# Substitutions in a nanobody against an iron-molybdenum cofactor biosynthesis protein

The target is a bacterial dinitrogenase iron-molybdenum cofactor biosynthesis domain-containing protein.

Target sequence: MKILITTQRDFIAQRFDLTAEVVIVTVENGEPVGKPRAIIMDRPSPEDLCNMIIEENIATVICGGIEDRHYQFLTWKKIQVIDYVIGDYESALKKAIAGKLSPGDLLPLTRSDLSL

Starting nanobody, numbered sequentially along the chain: EVQLLESGGGEVQPGGSLRLSCAASGFTFSDYIMSWYRQAPGKQREWVSTITTSGSTYYAESVKGRFTISRDNAKNTLYLQMSSLRAEDTAVYYCAKAKSTYIIDLDDPEEYDYWGQGTLVTVKP

Here is the predicted structure of the unmutated complex.
Amino acid sequence: MKILITTQRDFIAQRFDLTAEVVIVTVENGEPVGKPRAIIMDRPSPEDLCNMIIEENIATVICGGIEDRHYQFLTWKKIQVIDYVIGDYESALKKAIAGKLSPGDLLPLTRSDLSL
Amino acid sequence: EVQLLESGGGEVQPGGSLRLSCAASGFTFSDYIMSWYRQAPGKQREWVSTITTSGSTYYAESVKGRFTISRDNAKNTLYLQMSSLRAEDTAVYYCAKAKSTYIIDLDDPEEYDYWGQGTLVTVKP
């Protein structure tokens, strides 16, 4: 299955509609397979993002805030949406693979996330 | 006809710096996402850096903090400033023109329709 995360640098993008970068991870048997794919959208388009989610056969979307019309579209297409997540995307991914990520989760920062 | 011509490669000591240039012609340079790739002897071509039409920059983890991509749209030229060079940076460096103007999978060479002939960078042991 594929998980898509809306990102800004090392963090989950706060706004779905302003997303300029996504990371797509393929998960098999509870483990990431292959390298994460980074896809850049140089100008935000939530419509193009939703189309990409469908075309890439994404099962789960991890994002920040999302407008209701896009949330409803994705859930109508049977895509799980875990929204309003705050924090680094790698931590969110690990929790999602473990089945423990919930909408609204606030994730702790790692030492590297603090840019010491 | 689309042409991409890299220059600026050469031999350098570890810790040294080089600036690569890619002169572009045959298309509206400012409309396209541009990237640098490299290929070390016996290895597959790997993504190095991308600059978008809006000027946003992205880097492979292995070069972050050491390499800087830039573009000069008035001169139709792409640049890669390399510093703190290491032996593992030894490779032929390629300029690549994306097919797309605004969406790109950074790790996918199929996103690019034209490639330069490359310029060799050798970092001495």
């Amino acid at each position: 299955m594929k998980i898509l995360i809306t990102t800004q640098r090392d963090f989950i993008a706060q706004r779905f509609d302003l997303t300029a970068e996504v990371v797509i991870v393929t998960v098999e048997n509870g483990e990431p397979v292959g390298k994460p794919r980074a896809i850049i959208m140089d100008r935000p388009s939530p419509e193009d993002l939703c189309n990409m989610i469908i075309e890439e056969n994404i099962a789960t979307v991890i994002c920040g805030g999302i407008e209701d019309r896009h949330y409803q579209f994705l859930t109508w297409k049977k895509i799980q949406v875990i929204d309003y997540v705050i924090g680094d995307y790698e931590s969110a991914l690990k929790k999602a693979i473990a089945g423990k990520l919930s909408p609204g989760d606030l994730l702790p920062l790692t030492r590297s996330d603090l840019s010491l | 006809e689309v042409q991409l011509l890299e220059s600026g490669g050469g031999e350098v000591q570890p810790g040294g710096s080089l600036r690569l240039s890619c002169a572009a012609s045959g298309f509206t340079f400012s409309d396209y996402i541009m990237s640098w790739y490299r290929q070390a002897p016996g290895k597959q071509r790997e993504w190095v850096s991308t600059i978008t039409t809006s000027g946003s920059t992205y880097y492979a983890e292995s070069v972050k903090g050491r390499f800087t991509i830039s573009r000069d749209n008035a001169k139709n030229t792409l640049y890669l400033q390399m510093s703190s060079l290491r032996a593992e940076d030894t490779a032929v460096y390629y300029c690549a023109k994306a097919k797309s103007t605004y969406i790109i999978d950074l790790d996918d060479p199929e996103e690019y329709d034209y490639w330069g002939q490359g310029t060799l960078v050798t970092v001495k042991p």

Every structure and every effect on binding described here comes from computation, not from measurement.

1. The I103Y variant, altered in CDR3, is predicted to bind better than the starting design. Isoleucine contacts only target M41, whereas tyrosine lies against I39, M41 and M52 and hydrogen-bonds to E56. Its ring probably helps by covering a hydrophobic patch between strand and helix. Binder I33, T53 and Y102 also gain packing, although T52 and S54 lose hydrogen bonds to target D42. This variant becomes the reference.

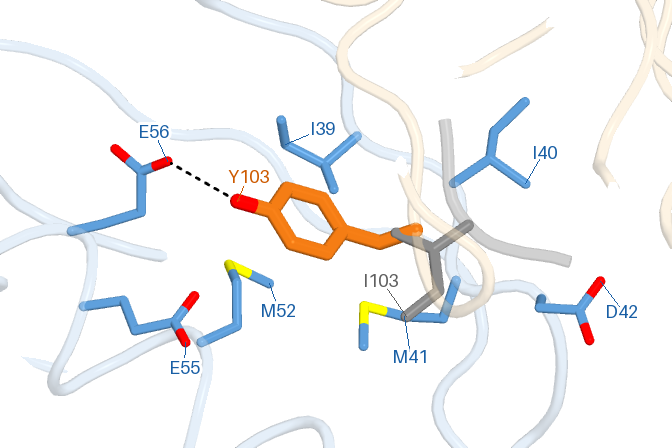
I103Y, with the old side chain in gray, the new one in orange and target residues, including I39, M41, M52 and E56, in blue. Each close-up shows one of several predicted models, with close polar atoms joined by dashes; the text follows the consensus of the predictions, so the two can differ.

2. Applied to the reference, Y102N in CDR3 is predicted to be neutral for binding. Asparagine keeps the backbone hydrogen bond with target D42 but gives up packing against M41 and D48 and a hydrogen bond to E55. Binder Y103 switches its hydrogen bond from target E56 to E55, and binder I104 gains contact with target I40, which may compensate. The reference keeps Y102.

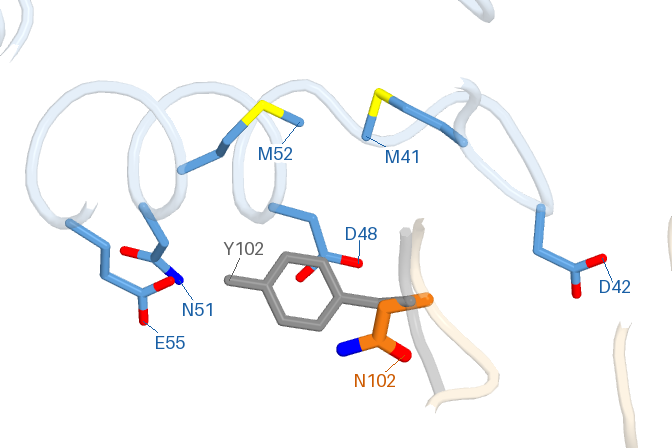
Y102N beside target M41, D42, D48 and E55.

3. The E111A variant is expected to be better able to bind the target. Neither side chain at this CDR3 position has a lasting target contact, though binder D107 now rests against target R37. Removing a negative charge may help at a site rich in acidic residues, but the contacts do not establish a cause. E111A joins the reference.

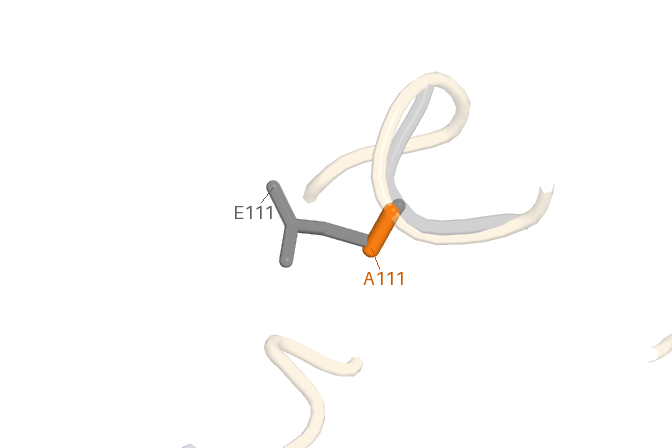
E111A, with no target residue near enough to show.

4. With L106I in CDR3, modelled binding is stronger than the reference's. Both residues pair with the backbone of target A38 and pack against that residue, while only leucine reaches target I40. The contacts therefore do not explain the gain, although a β-branched hydrophobic residue may suit the extended backbone here. L106I is carried forward.

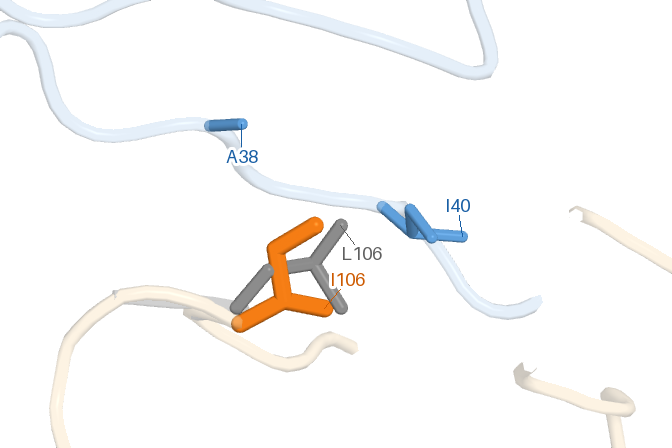
L106I beside target A38 and I40.

5. For the Y58M variant in CDR2, the prediction is much weaker binding. Methionine touches target E21 and I40 just as tyrosine does, but the salt bridge from binder D107 to target K35 disappears. That loss may contribute, and a flexible chain may cover the surface less well than a flat ring. The reference retains Y58.

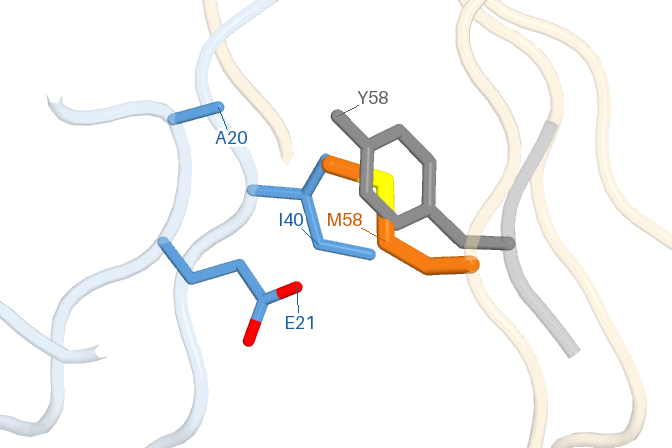
Y58M with target A20, E21 and I40.

6. Y102K is predicted to have little effect on binding. Lysine preserves the backbone bond with target D42 and forms a salt bridge with D48, but loses tyrosine's contacts with M41, M52 and E55. Binder Y103 also loses its hydrogen bond to target E56. The new charge pair plausibly offsets these losses, and the reference is unchanged.

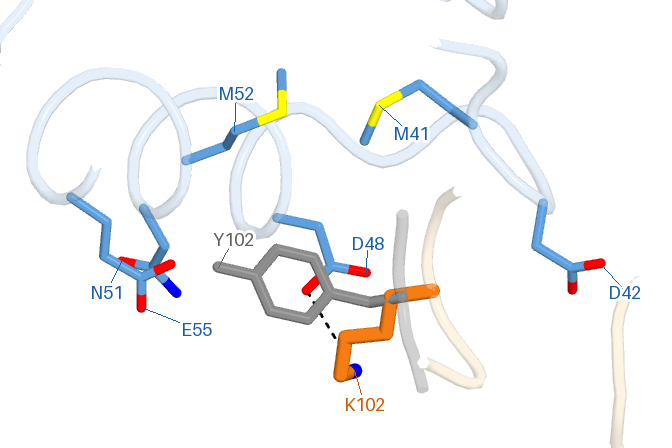
Y102K near target M41, D42, D48, M52 and E55.

7. The T53K substitution in CDR2 is expected to leave the nanobody less able to bind. Lysine still packs against target D42 and bonds to it through the backbone, but threonine's side-chain hydrogen bond is gone, as is the packing of binder D107 against target R37. No salt bridge forms, suggesting that a well-placed hydroxyl serves better here than an opposite charge on a long chain. T53 stays.

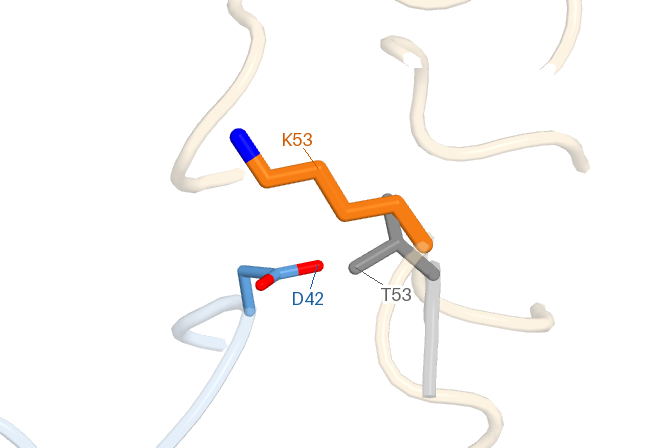
T53K beside target D42.

8. With I106T, computed binding is weaker than the reference's. Threonine keeps the backbone pairing with target A38 and adds a hydrogen bond to that backbone, but no longer packs against the residue. Binder D107 also loses its packing against target R37. Since threonine is β-branched too, branching alone seems insufficient without nonpolar bulk. The reference keeps I106.

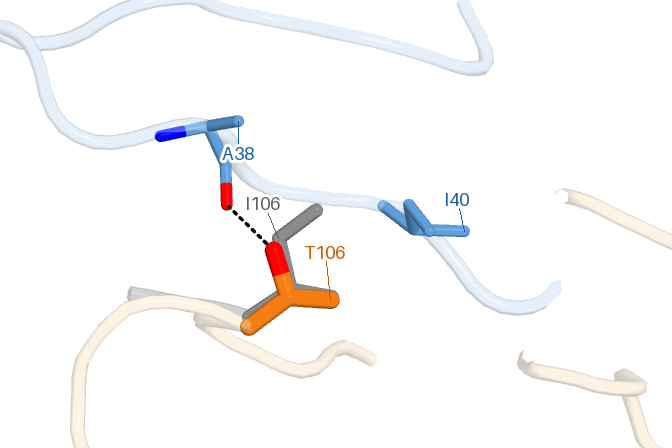
I106T with target A38 and I40.

9. The prediction for the T53E variant is far poorer binding. Glutamate removes the hydroxyl bond to target D42 and puts a negative charge next to that carboxylate. These changes probably outweigh a new salt bridge with target R43 and new hydrogen bonds from binder T52 and S54 to the target's D42 backbone. Repulsion would explain why glutamate fares worse than lysine. The substitution is dropped.

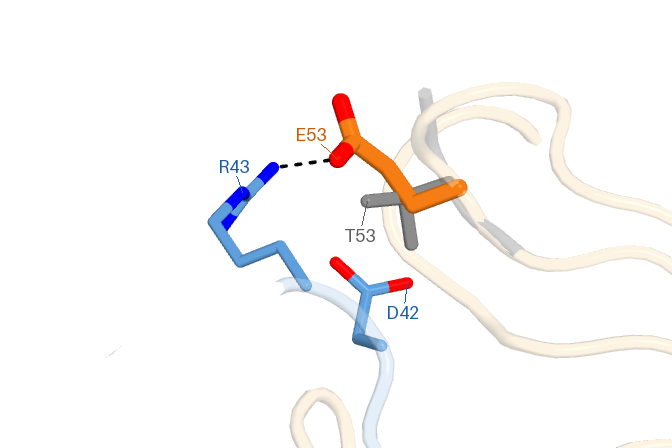
T53E beside target D42 and R43.

10. Applied to CDR1, I33M is predicted to be neutral for binding. Methionine lies against target D42 as isoleucine does, and binder I106 picks up contact with target I40. Either hydrophobic side chain appears able to fill this space. The reference keeps I33.

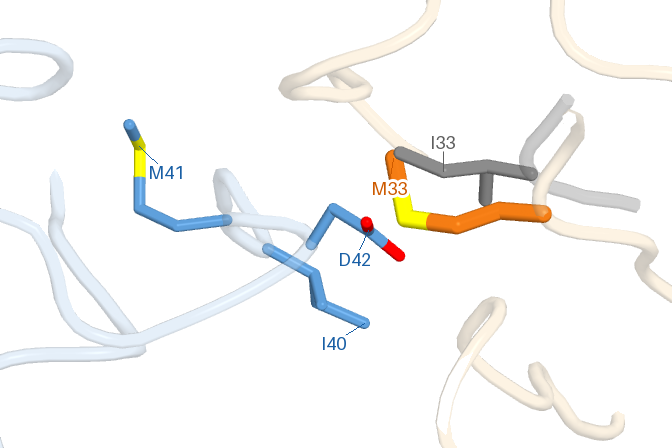
I33M near target I40, M41 and D42.

11. The T52N variant in CDR2 is expected to be much less able to bind. Asparagine maintains contact with target D42 and adds a hydrogen bond to its backbone. Binder I106 gains packing against target I40, while binder D107 loses it against target R37. These contacts do not account for so large a drop; the larger amide may fit poorly. T52 is retained.

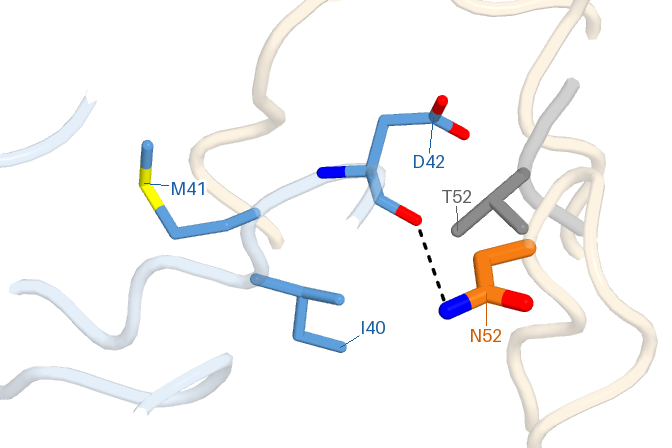
T52N with target I40, M41 and D42.

12. With D108N in CDR3, modelled binding is about as strong as the reference's. Neither residue engages the target consistently, which fits a tolerant position. Binder T53 gains a hydrogen bond to target R43 and binder Y103 touches target E55, without evident benefit. The substitution is not carried forward.

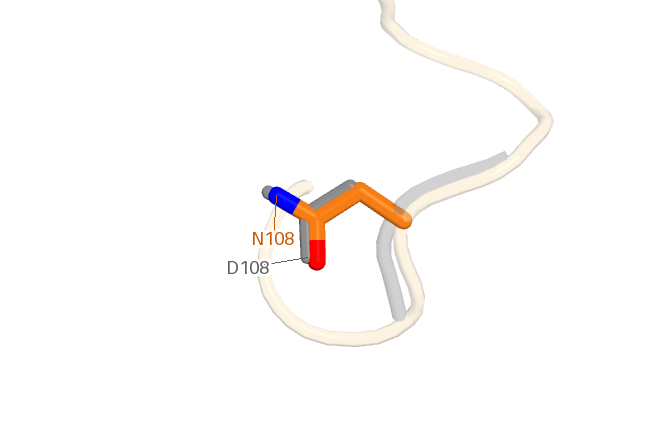
D108N, with no target residue within drawing distance.

13. For the Y103I variant, which restores the starting residue, the prediction is much weaker binding. Isoleucine touches target I39 and M41 but reaches neither M52 nor E56. Binder I33 and T53 lose packing against target D42, and binder Y102 against target M41, while binder T52 and S54 regain hydrogen bonds. This largely mirrors the first variant and suggests that tyrosine also helps seat the surrounding loops. Y103 stays.

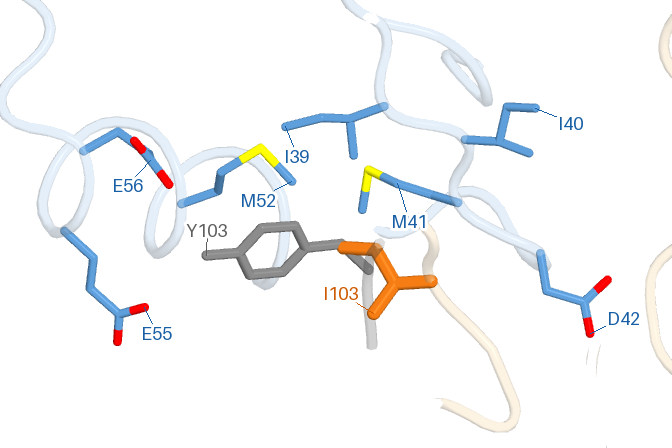
Y103I beside target I39, M41, M52 and E56.

14. Applied to the reference, Y102W is predicted to be detrimental to binding. Tryptophan keeps the backbone bond with target D42 and packing against D48 and M52, but loses M41 and the hydrogen bond to E55. Binder Y103 loses its bond to target E56, and binder D105 its packing against target R37. Asparagine and lysine shed similar contacts without penalty, so the indole's bulk may be the problem. Y102 remains.

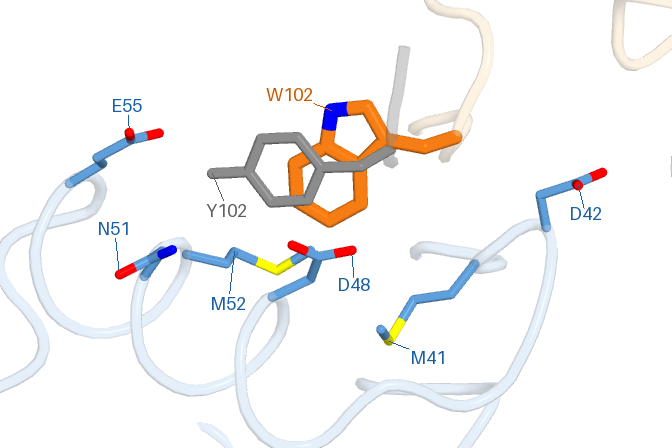
Y102W near target M41, D42, D48, M52 and E55.

15. The I33N substitution is expected to leave the nanobody far less able to bind. Asparagine only grazes target D42, where isoleucine and methionine both pack. Binder T50 loses contact with target I40, and binder D107 loses its salt bridge to target K35 and its packing against R37. Hydrophobic bulk here may therefore support the wider interface. I33 is kept.

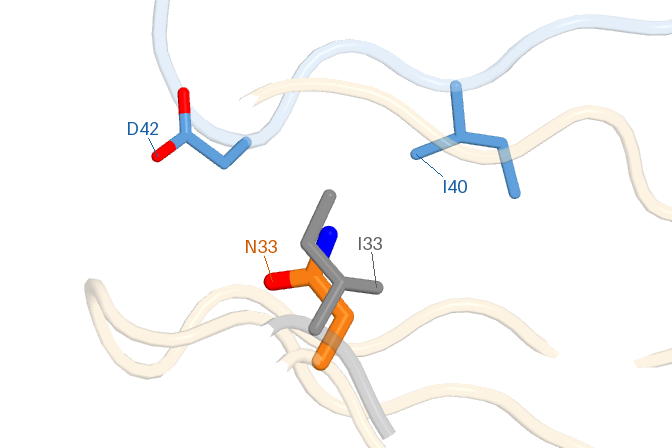
I33N beside target I40 and D42.

The best design overall is I103Y/L106I/E111A, which has a confidently modelled interface and is predicted to bind far better than the starting nanobody.

Final sequence: EVQLLESGGGEVQPGGSLRLSCAASGFTFSDYIMSWYRQAPGKQREWVSTITTSGSTYYAESVKGRFTISRDNAKNTLYLQMSSLRAEDTAVYYCAKAKSTYYIDIDDPEAYDYWGQGTLVTVKP

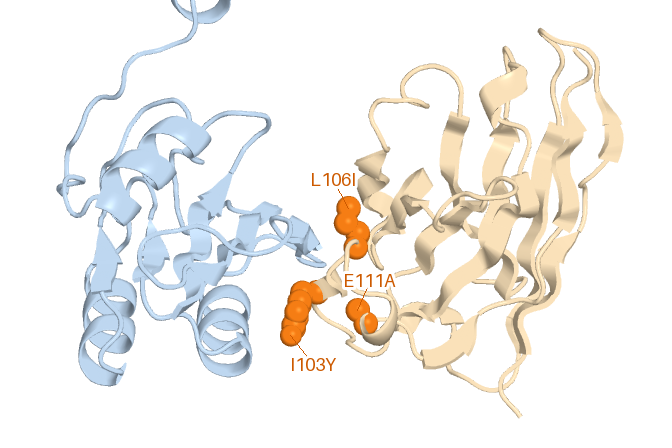
The final complex, with the target in pale blue, the binder in pale orange and the I103Y/L106I/E111A side chains as orange spheres.

The predictions favor a CDR3 that runs along the target's strand, with binder positions 102, 104 and 106 pairing backbone to backbone with target D42, I40 and A38. Tyrosine is preferred at binder 103, where it covers target I39, M41 and M52 and bonds to E56, and isoleucine at binder 106. Binder D105 and D107 form salt bridges with target R37 and K35 respectively, though neither is tested by substitution. Alanine is favored over glutamate at binder 111, despite making no lasting contact.

Around target D42, the predictions favor threonines at binder 52 and 53 and a hydrophobic residue at 33, with the ring of binder Y58 against target E21 and I40. Binder position 102 accepts tyrosine, asparagine or lysine, and 108 accepts aspartate or asparagine. The binder residues to avoid are a long charged side chain at 53, especially an acidic one, asparagine at 33 or 52, methionine at 58, tryptophan at 102, isoleucine at 103 and threonine at 106.